The target is the DOMON domain-containing protein from Gemmatimonas groenlandica.

Target sequence: MPAATPAAPAADSGAVLALDGEGLRVFLQPSGAARLIAFGDARSVVVATVTRLRGGIQPEIAENLECRATVATWPTSGLQLWFTSDSADSAARFIGWSLGGRAPTDSTMPKLTTPSGIGLGSTRAALDSVYVARVARSSLGVEFSAGGLAGILATARPDAPIQNLWAGQVCLAR

Starting minibinder sequence: MRLTPRERQERIDIMGFIARYYPEAHERFYRRHRRAANREEFLLAVFADMEAAGLIEIDGDGEITLNFR

The two are predicted to dock like this:
Amino acid sequence: MPAATPAAPAADSGAVLALDGEGLRVFLQPSGAARLIAFGDARSVVVATVTRLRGGIQPEIAENLECRATVATWPTSGLQLWFTSDSADSAARFIGWSLGGRAPTDSTMPKLTTPSGIGLGSTRAALDSVYVARVARSSLGVEFSAGGLAGILATARPDAPIQNLWAGQVCLAR
Amino acid sequence: MRLTPRERQERIDIMGFIARYYPEAHERFYRRHRRAANREEFLLAVFADMEAAGLIEIDGDGEITLNFR
């Protein structure tokens, strides 16, 4: 017969936000219970969830009329979430995320990575250890695709770092 | 039994997470299955083993929930 008092360390006392090729993934700590914030989810839910997991820091939200998208940006990390930009009568949907190539400005914040630790600054060798990556030169540079992830490597060498990383539909000037 | 490319990648990602956050569990299950013939056989065996041990659940839709307490 379980005692009521020792039954409940809170399952959601912490969480890890991770990058995913089909959205973002949240792992609750200490249990490790996982949820996918999937492309197609409503903007209000996605922004609220990510804001909470990023310490309550509100993003800067702006319309990009050329890309027909709304973009939420967390400036200190460079994380951008991309949403459909419909009329005011339509709920916007999560369609992509991107990380820029700049170093984090706050070293106390955890780096955003995939569950396995792939993020900005990871080498091509590290990427290849967890993904089957295809790499080719494009108008953006040394571009890779790996599962649902895409990005830019500094060079094609095994020790070259990832400079940009994204997934889903992200409007890039090509 | 075979995994789709998406299911395989999800399991690789989850194993990477377990290696980072639950290293003793990772070492235990990795060692028991290191002789698998390939990555897919390894992933199938390790995830079945963890499920039998109650450390994960895989529901009818294929969603994986970790339960490392």
């Amino acid at each position: 017969m379980p005692a009521a008092t020792p039954a409940a360390p809170a399952a959601d006392s912490g969480a890890v936000l991770a990058l995913d090729g089909e959205g973002l993934r949240v792992f609750l700590q200490p249990s490790g219970a996982a949820r996918l914030i999937a492309f197609g989810d409503a903007r209000s839910v996605v922004v609220a969830t990510v804001t909470r997991l990023r310490g309550g820091i509100q993003p800067e939200i702006a319309e990009n009329l050329e890309c027909r998208a709304t973009v939420a940006t967390w400036p200190t990390s460079g994380l951008q979430l991309w949403f459909t930009s419909d009329s005011a009568d339509s709920a916007a949907r999560f369609i992509g995320w991107s990380l820029g190539g700049r170093a984090p400005t706050d070293s106390t914040m955890p780096k955003l990575t995939t569950p396995s630790g792939i993020g900005l600054g990871s080498t091509r060798a590290a990427l290849d250890s967890v993904y089957v990556a295809r790499v080719a030169r494009s108008s953006l540079g040394v571009e890779f695709s790996a599962g649902g992830l895409a990005g830019i490597l500094a060079t094609a060498r095994p020790d070259a770092p990832i400079q940009n990383l994204w997934a889903g539909q992200v409007c890039l000037a090509r | 039994m075979r995994l789709t490319p998406r299911e395989r990648q999800e399991r690789i990602d989850i194993m990477g997470f377990i290696a980072r956050y639950y290293p003793e569990a990772h070492e235990r299950f990795y060692r028991r299955h290191r002789r698998a013939a390939n990555r897919e056989e390894f992933l199938l065996a390790v995830f079945a083993d963890m499920e039998a041990a109650g450390l994960i659940e895989i529901d009818g839709d294929g969603e994986i929930t970790l339960n490392f307490r």

Every structure and every change in binding described here is a prediction, not a measurement.

We begin with arginine in place of Glu40, in the binder's third helix, where the glutamate has no steady hold on the target. Predicted target engagement is comparable to that of the starting design. The arginine finds no partner either, so we keep the original as the running best.

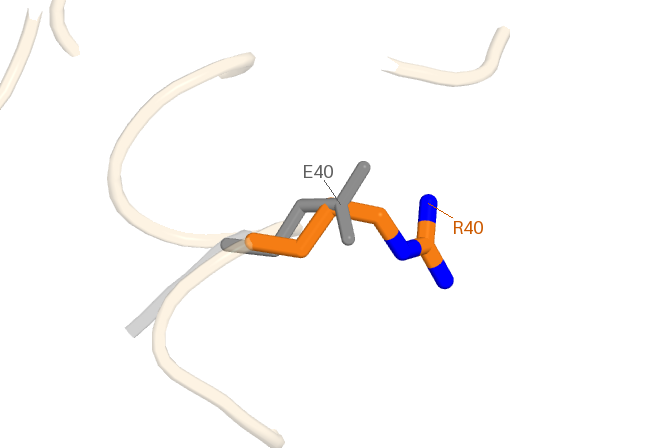
Arginine in place of binder Glu40, with the old side chain gray and the new one orange; target residues, blue in these close-ups, are too distant to be drawn. These views use one predicted model apiece and draw its polar contacts as dashes; the text counts only contacts that most of the models share.

Round two puts asparagine in place of Arg6, a first-helix residue that lies against the target's Glu22 and forms a salt bridge with it. The variant is predicted to bind less strongly than the running best. It has no reliable pose to inspect, but a short, neutral side chain would presumably give up that charge pairing.

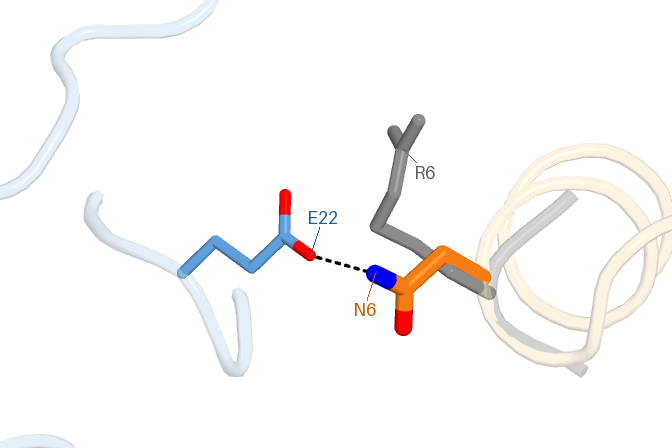
Asparagine in place of binder Arg6, with target Glu22.

Further along that helix, we try tyrosine in place of Asp13, which rests on the target's Pro115, near the like charge of its Asp20. By the model's reckoning, this is a weaker binder than the running best. Its placement is uncertain. Removing a repulsion sounds attractive, but the ring may be too bulky here.

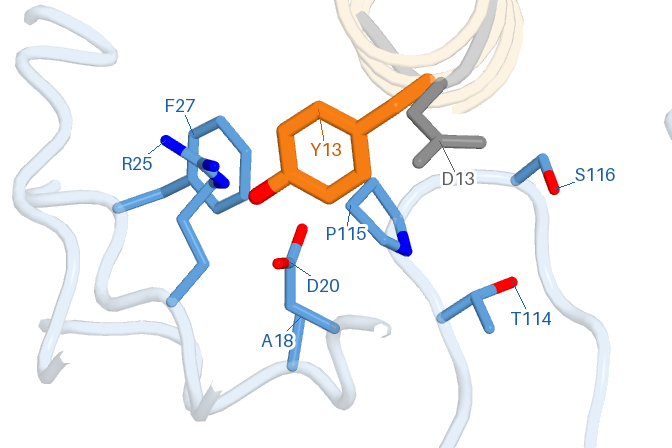
Tyrosine in place of binder Asp13, laid onto the earlier pose, with target residues including Asp20, Arg25, Phe27 and Pro115.

Round four combines isoleucine in place of Gln9 with asparagine in place of Phe68. First-helix Gln9 hydrogen-bonds to the backbone of target Val130 and leans on target Tyr131; Phe68, in a loop, makes a backbone hydrogen bond with target Ser31. In the prediction, the pair seems to disfavor complex formation, and no dependable pose emerges. Isoleucine cannot supply glutamine's hydrogen bond, but either substitution could be responsible.

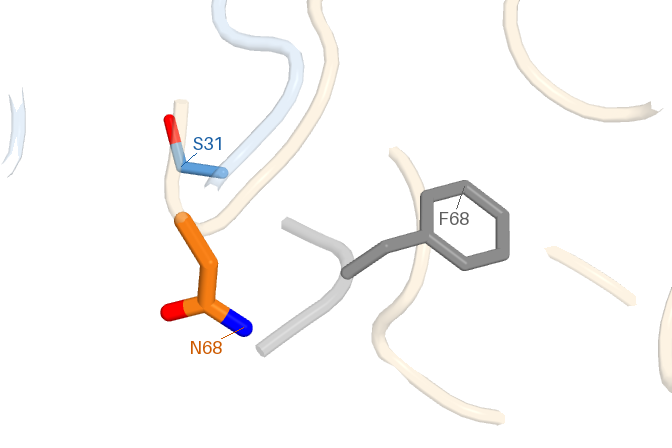
Asparagine in place of binder Phe68, laid onto the earlier pose, with target Ser31.

Now we examine tyrosine in place of Phe17. This first-helix ring sits against the target's Val16, Phe27 and Pro115, and its backbone hydrogen-bonds to that proline's backbone. Predicted binding is greatly enhanced. Tyrosine keeps these contacts and adds a hydrogen bond to target Gln29, although binder Arg6 no longer nestles against target Glu22. The hydroxyl probably suits the polar edge of this hydrophobic patch. Tyr17 joins the running best.

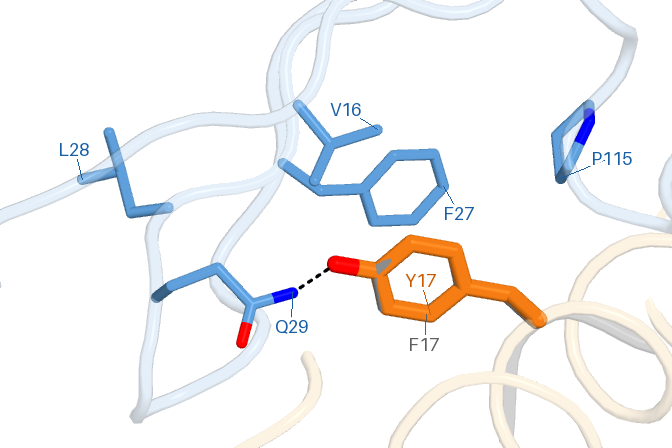
Tyrosine in place of binder Phe17, with target Val16, Phe27, Gln29 and Pro115.

Round six pairs phenylalanine in place of His26, in the second helix, with arginine in place of Glu40. Neither old residue steadily touches the target. Computed binding strength seems far higher than for the running best, and we carry both forward.

The pose shifts. Arg40 now hydrogen-bonds to the backbone of the target's Asp128 and Tyr131 and lies along its Val130, Tyr131 and Val132. Binder Arg6 gains a salt bridge to target Asp20 and settles against Glu22 again, though near the target's positive Arg25. Meanwhile, binder Tyr17 stops packing on target Pro115, and binder Arg20 releases target Thr113 and Thr114.

Arginine's long, hydrogen-donating side chain suits exposed carbonyls at a helix end. Yet it made no difference in round one, so neither substitution gets sole credit. Phe26 makes no steady target contact and may act through the binder's fold.

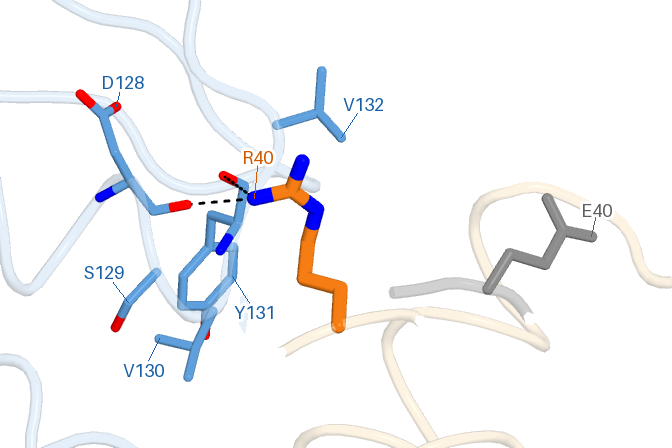
Arginine in place of binder Glu40, with the old binder laid onto the new pose, beside target Asp128 through Val132.

Next comes arginine in place of Ala53, a third-helix residue with no lasting target contact. The effect on modelled engagement is negligible. Even this long side chain finds no partner, and we keep alanine.

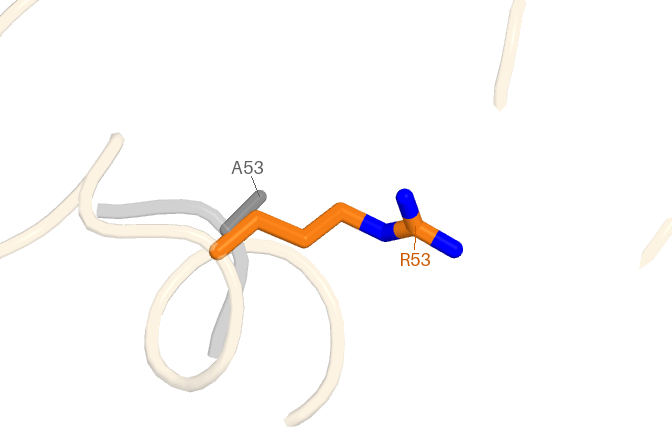
Arginine in place of binder Ala53, with no target residue close enough to draw.

Round eight repeats arginine in place of Ala53 and adds glutamine in place of Glu7, a first-helix residue also uninvolved in the interface. The variant is expected to bind about as strongly as the running best. Neither newcomer engages the target, which probably explains why these charges matter little. Neither is kept.

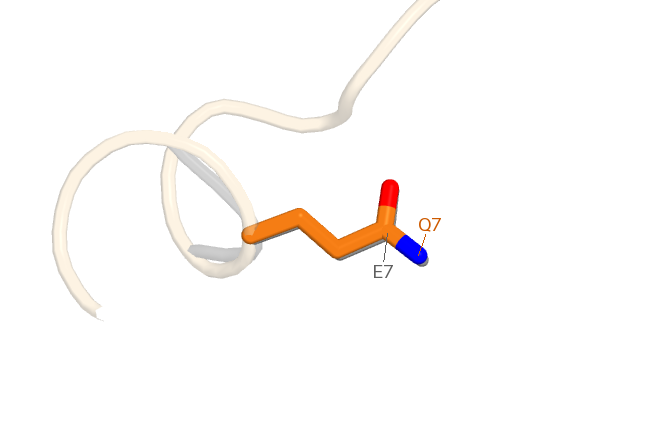
Glutamine in place of binder Glu7, with no target residue near enough to show.

Round nine brings histidine in place of Tyr21 and aspartate in place of Ala48. First-helix Tyr21 rests on target Val16, while third-helix Ala48 has no regular partner. The model rates this about as good a binder as the running best. His21 only grazes Val16, and Asp48 stays unengaged. Binder Arg20 picks up target Pro115 and Ser116, and binder Leu66 meets target Phe27, perhaps compensating. The running best stands.

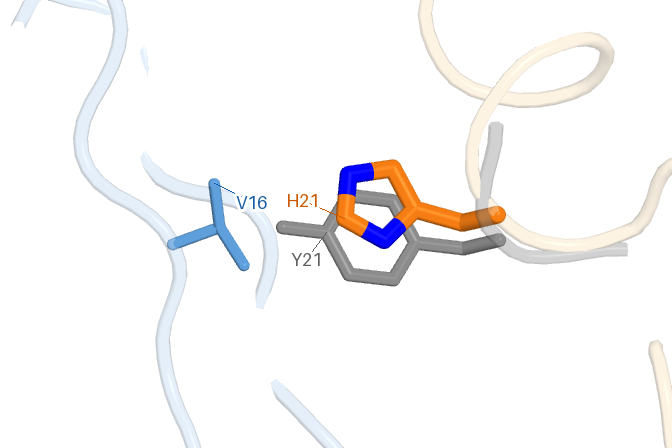
Histidine in place of binder Tyr21, with target Val16.

In round ten we have phenylalanine in place of Tyr17 and glutamine in place of Tyr21. Both tyrosines touch target Val16, and Tyr17 also contacts target Phe27, Gln29 and Pro115. The pair seems to leave predicted complex formation essentially unaffected, and is not adopted. Phe17 retains the packing and backbone bond but loses the hydrogen bond to Gln29, which Gln21 merely brushes. Binder Arg20 gains a bond to target Pro115's backbone. In this setting, then, the hydroxyl appears dispensable, despite round five.

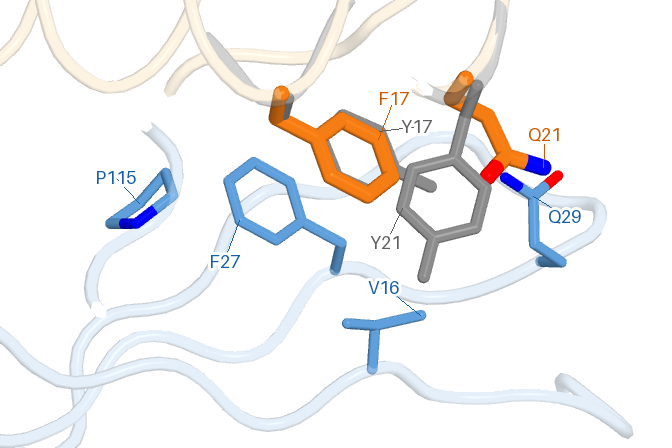
Phenylalanine in place of binder Tyr17 and glutamine in place of Tyr21, with target Val16, Phe27, Gln29 and Pro115.

We turn to threonine in place of Ile12 and glutamine in place of Tyr17. In the first helix, the isoleucine covers target Val130 and the tyrosine covers target Val16 and Phe27. Predicted binding is sharply diminished, with no trustworthy pose. Both substitutions trade hydrophobic surface for polar groups, a likely cause, though we cannot separate their effects.

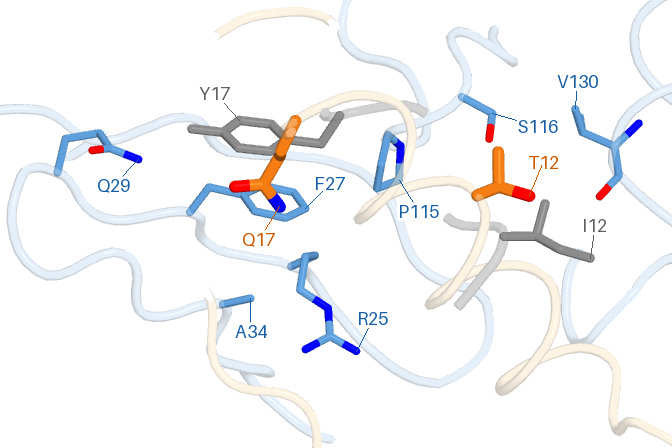
Threonine in place of binder Ile12 and glutamine in place of Tyr17, laid onto the earlier pose, with target residues including Phe27, Gln29, Pro115 and Val130.

Round twelve tries valine in place of Ile18, which sits in the first helix without steadily touching the target. Modelled binding strength seems level with the running best. Valine stays off the interface too, and the binder apparently tolerates the trim. We retain isoleucine.

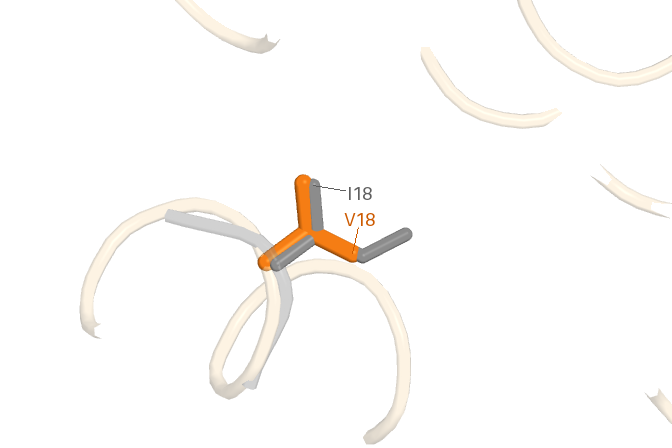
Valine in place of binder Ile18, with no target residue close enough to draw.

Then comes phenylalanine in place of Tyr30, a second-helix residue without a steady target contact. Predicted engagement is greatly reduced relative to the running best. Phe30 has no target partner either, but the pose moves. Binder Arg6 loses its bridge to target Asp20 and its packing on Glu22, while binder Tyr17 and Arg20 regain the contacts surrendered in round six. Direct contacts at position 30 cannot explain this; the hydroxyl may support the binder's own shape.

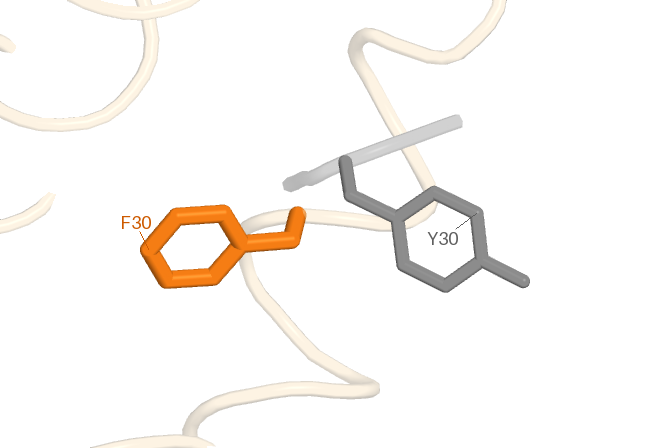
Phenylalanine in place of binder Tyr30, with no target residue near enough to show.

Round fourteen puts alanine in place of Ile12 and valine in place of Arg40. Both old residues touch target Val130, and Arg40 also grips the surrounding backbone. The variant is predicted to bind much less strongly than the running best. Neither shorter side chain holds the target, and binder Gln9 loses its hydrogen bond to Val130. Binder Arg20 gains backbone bonds to target Thr114 and Pro115, apparently too little to offset the combined loss.

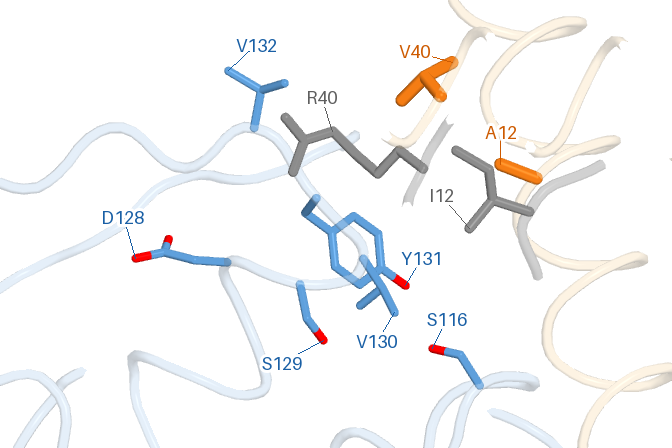
Alanine in place of binder Ile12 and valine in place of Arg40, with target Ser116 and Asp128 through Val132.

Now consider arginine in place of Tyr17, the ring on target Val16 and Phe27, together with valine in place of Ile64. That isoleucine, in the binder's second strand, touches target Ala34 and pairs with its backbone. By the model's reckoning, this is a far weaker binder. Arg17 keeps Phe27 and the Pro115 backbone bond and reaches target Gly32, but loses Val16 and Gln29. Val64 only skims the target, and binder Arg6 loses its bridge to target Asp20. Poorer hydrophobic coverage and lost strand pairing could both contribute.

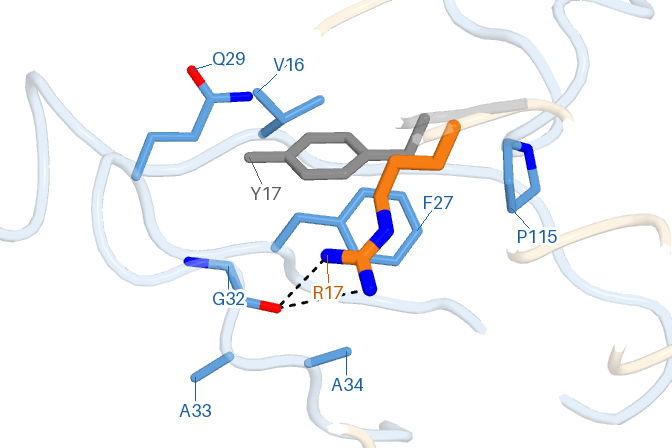
Arginine in place of binder Tyr17, with target residues including Val16, Phe27, Gln29, Gly32 and Pro115.

Round sixteen tests valine in place of Asp13, which still touches target Pro115 near Asp20 and now also hydrogen-bonds to target Tyr131. The substitution seems to strongly disfavor the modelled complex, and no pose is convincing. With both tyrosine and valine faring poorly, this position probably prefers a small polar side chain, despite the neighboring negative charge.

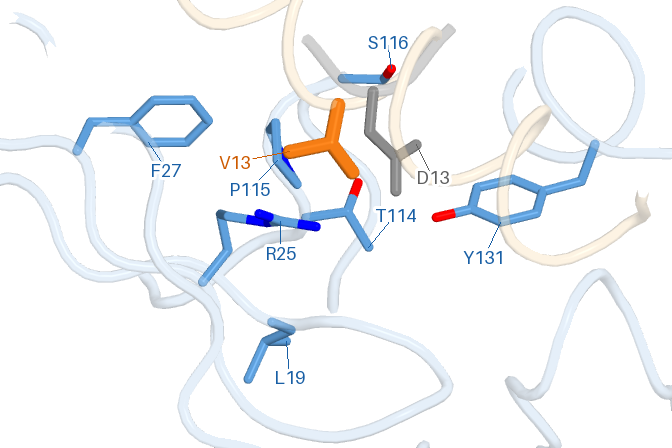
Valine in place of binder Asp13, laid onto the earlier pose, with target residues including Arg25, Phe27, Pro115 and Tyr131.

Here we examine histidine in place of Tyr21 on its own, at the contact with target Val16. Predicted binding is essentially unaffected. Histidine scarcely reaches Val16, and binder Tyr17 loses its bond to target Gln29, while binder Arg20 gains bonds to target Thr113 and Pro115. Position 21 looks forgiving, and tyrosine stays.

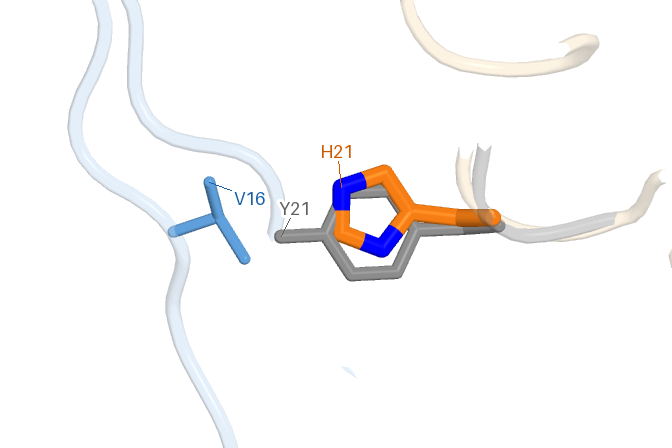
Histidine in place of binder Tyr21, beside target Val16.

Round eighteen puts glutamine in place of both Arg6 and Glu10. From the first helix, Arg6 forms salt bridges with the target's Asp20 and Glu22, and Glu10 with its Arg25. Computed binding strength seems far lower than for the running best. Neither glutamine holds the target, and as the pose shifts, binder Ile14 leaves target Phe27 and binder Arg40 loses target Asp128 and Val130. The charge pairs probably help position the whole binder, though their individual shares are unresolved.

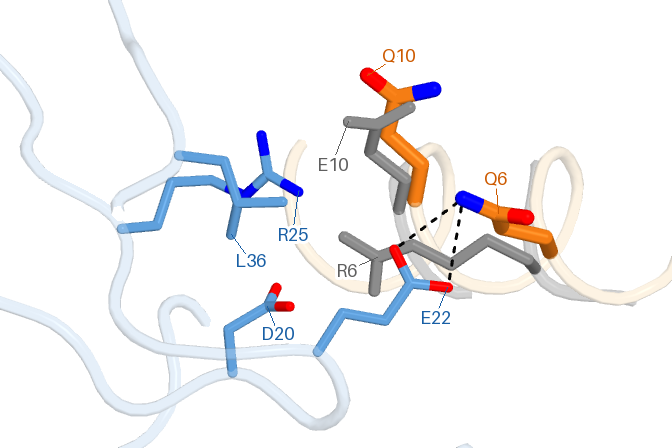
Glutamine in place of binder Arg6 and Glu10, with target Asp20, Glu22, Arg25 and Leu36.

The best design overall is therefore the one from round six, carrying Tyr17, Phe26 and Arg40. It has a confidently modelled interface and is predicted to bind far more strongly than the starting design.

Final sequence: MRLTPRERQERIDIMGYIARYYPEAFERFYRRHRRAANRREFLLAVFADMEAAGLIEIDGDGEITLNFR

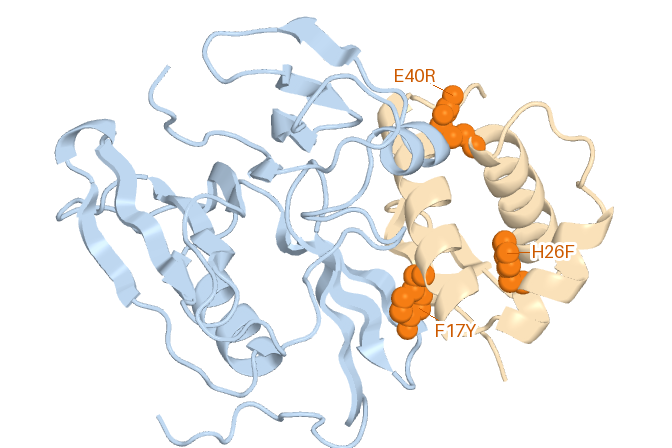
The final complex, with the target pale blue, the binder pale orange and the side chains that differ from the start as orange spheres.

So what does this target want? The predictions favor an aromatic ring at binder position 17, over target Val16 and Phe27, with tyrosine's hydroxyl helpful in one setting and dispensable in another. They favor complementary charges, with binder Arg6 facing target Asp20 and Glu22 and binder Glu10 facing target Arg25, and a small polar aspartate at binder position 13.

Around target Val130, the favored arrangement combines the binder's hydrophobic Ile12 with Gln9 and Arg40, which hydrogen-bond to the target's backbone. Binder residues 64 to 66 add backbone pairing along target Gly32 to Ala34. Much of this support comes from paired substitutions, so individual contributions remain uncertain.

Away from the interface, the predictions favor keeping binder Tyr30, and Phe26 alongside Arg40, while positions 7, 18, 48 and 53, like the peripheral 21, tolerate the substitutions tried. They argue against neutralizing the charge pairs, putting bulky or hydrophobic groups at 13, replacing the ring at 17 with a flexible polar chain, or shortening the side chains that surround the target's Val130.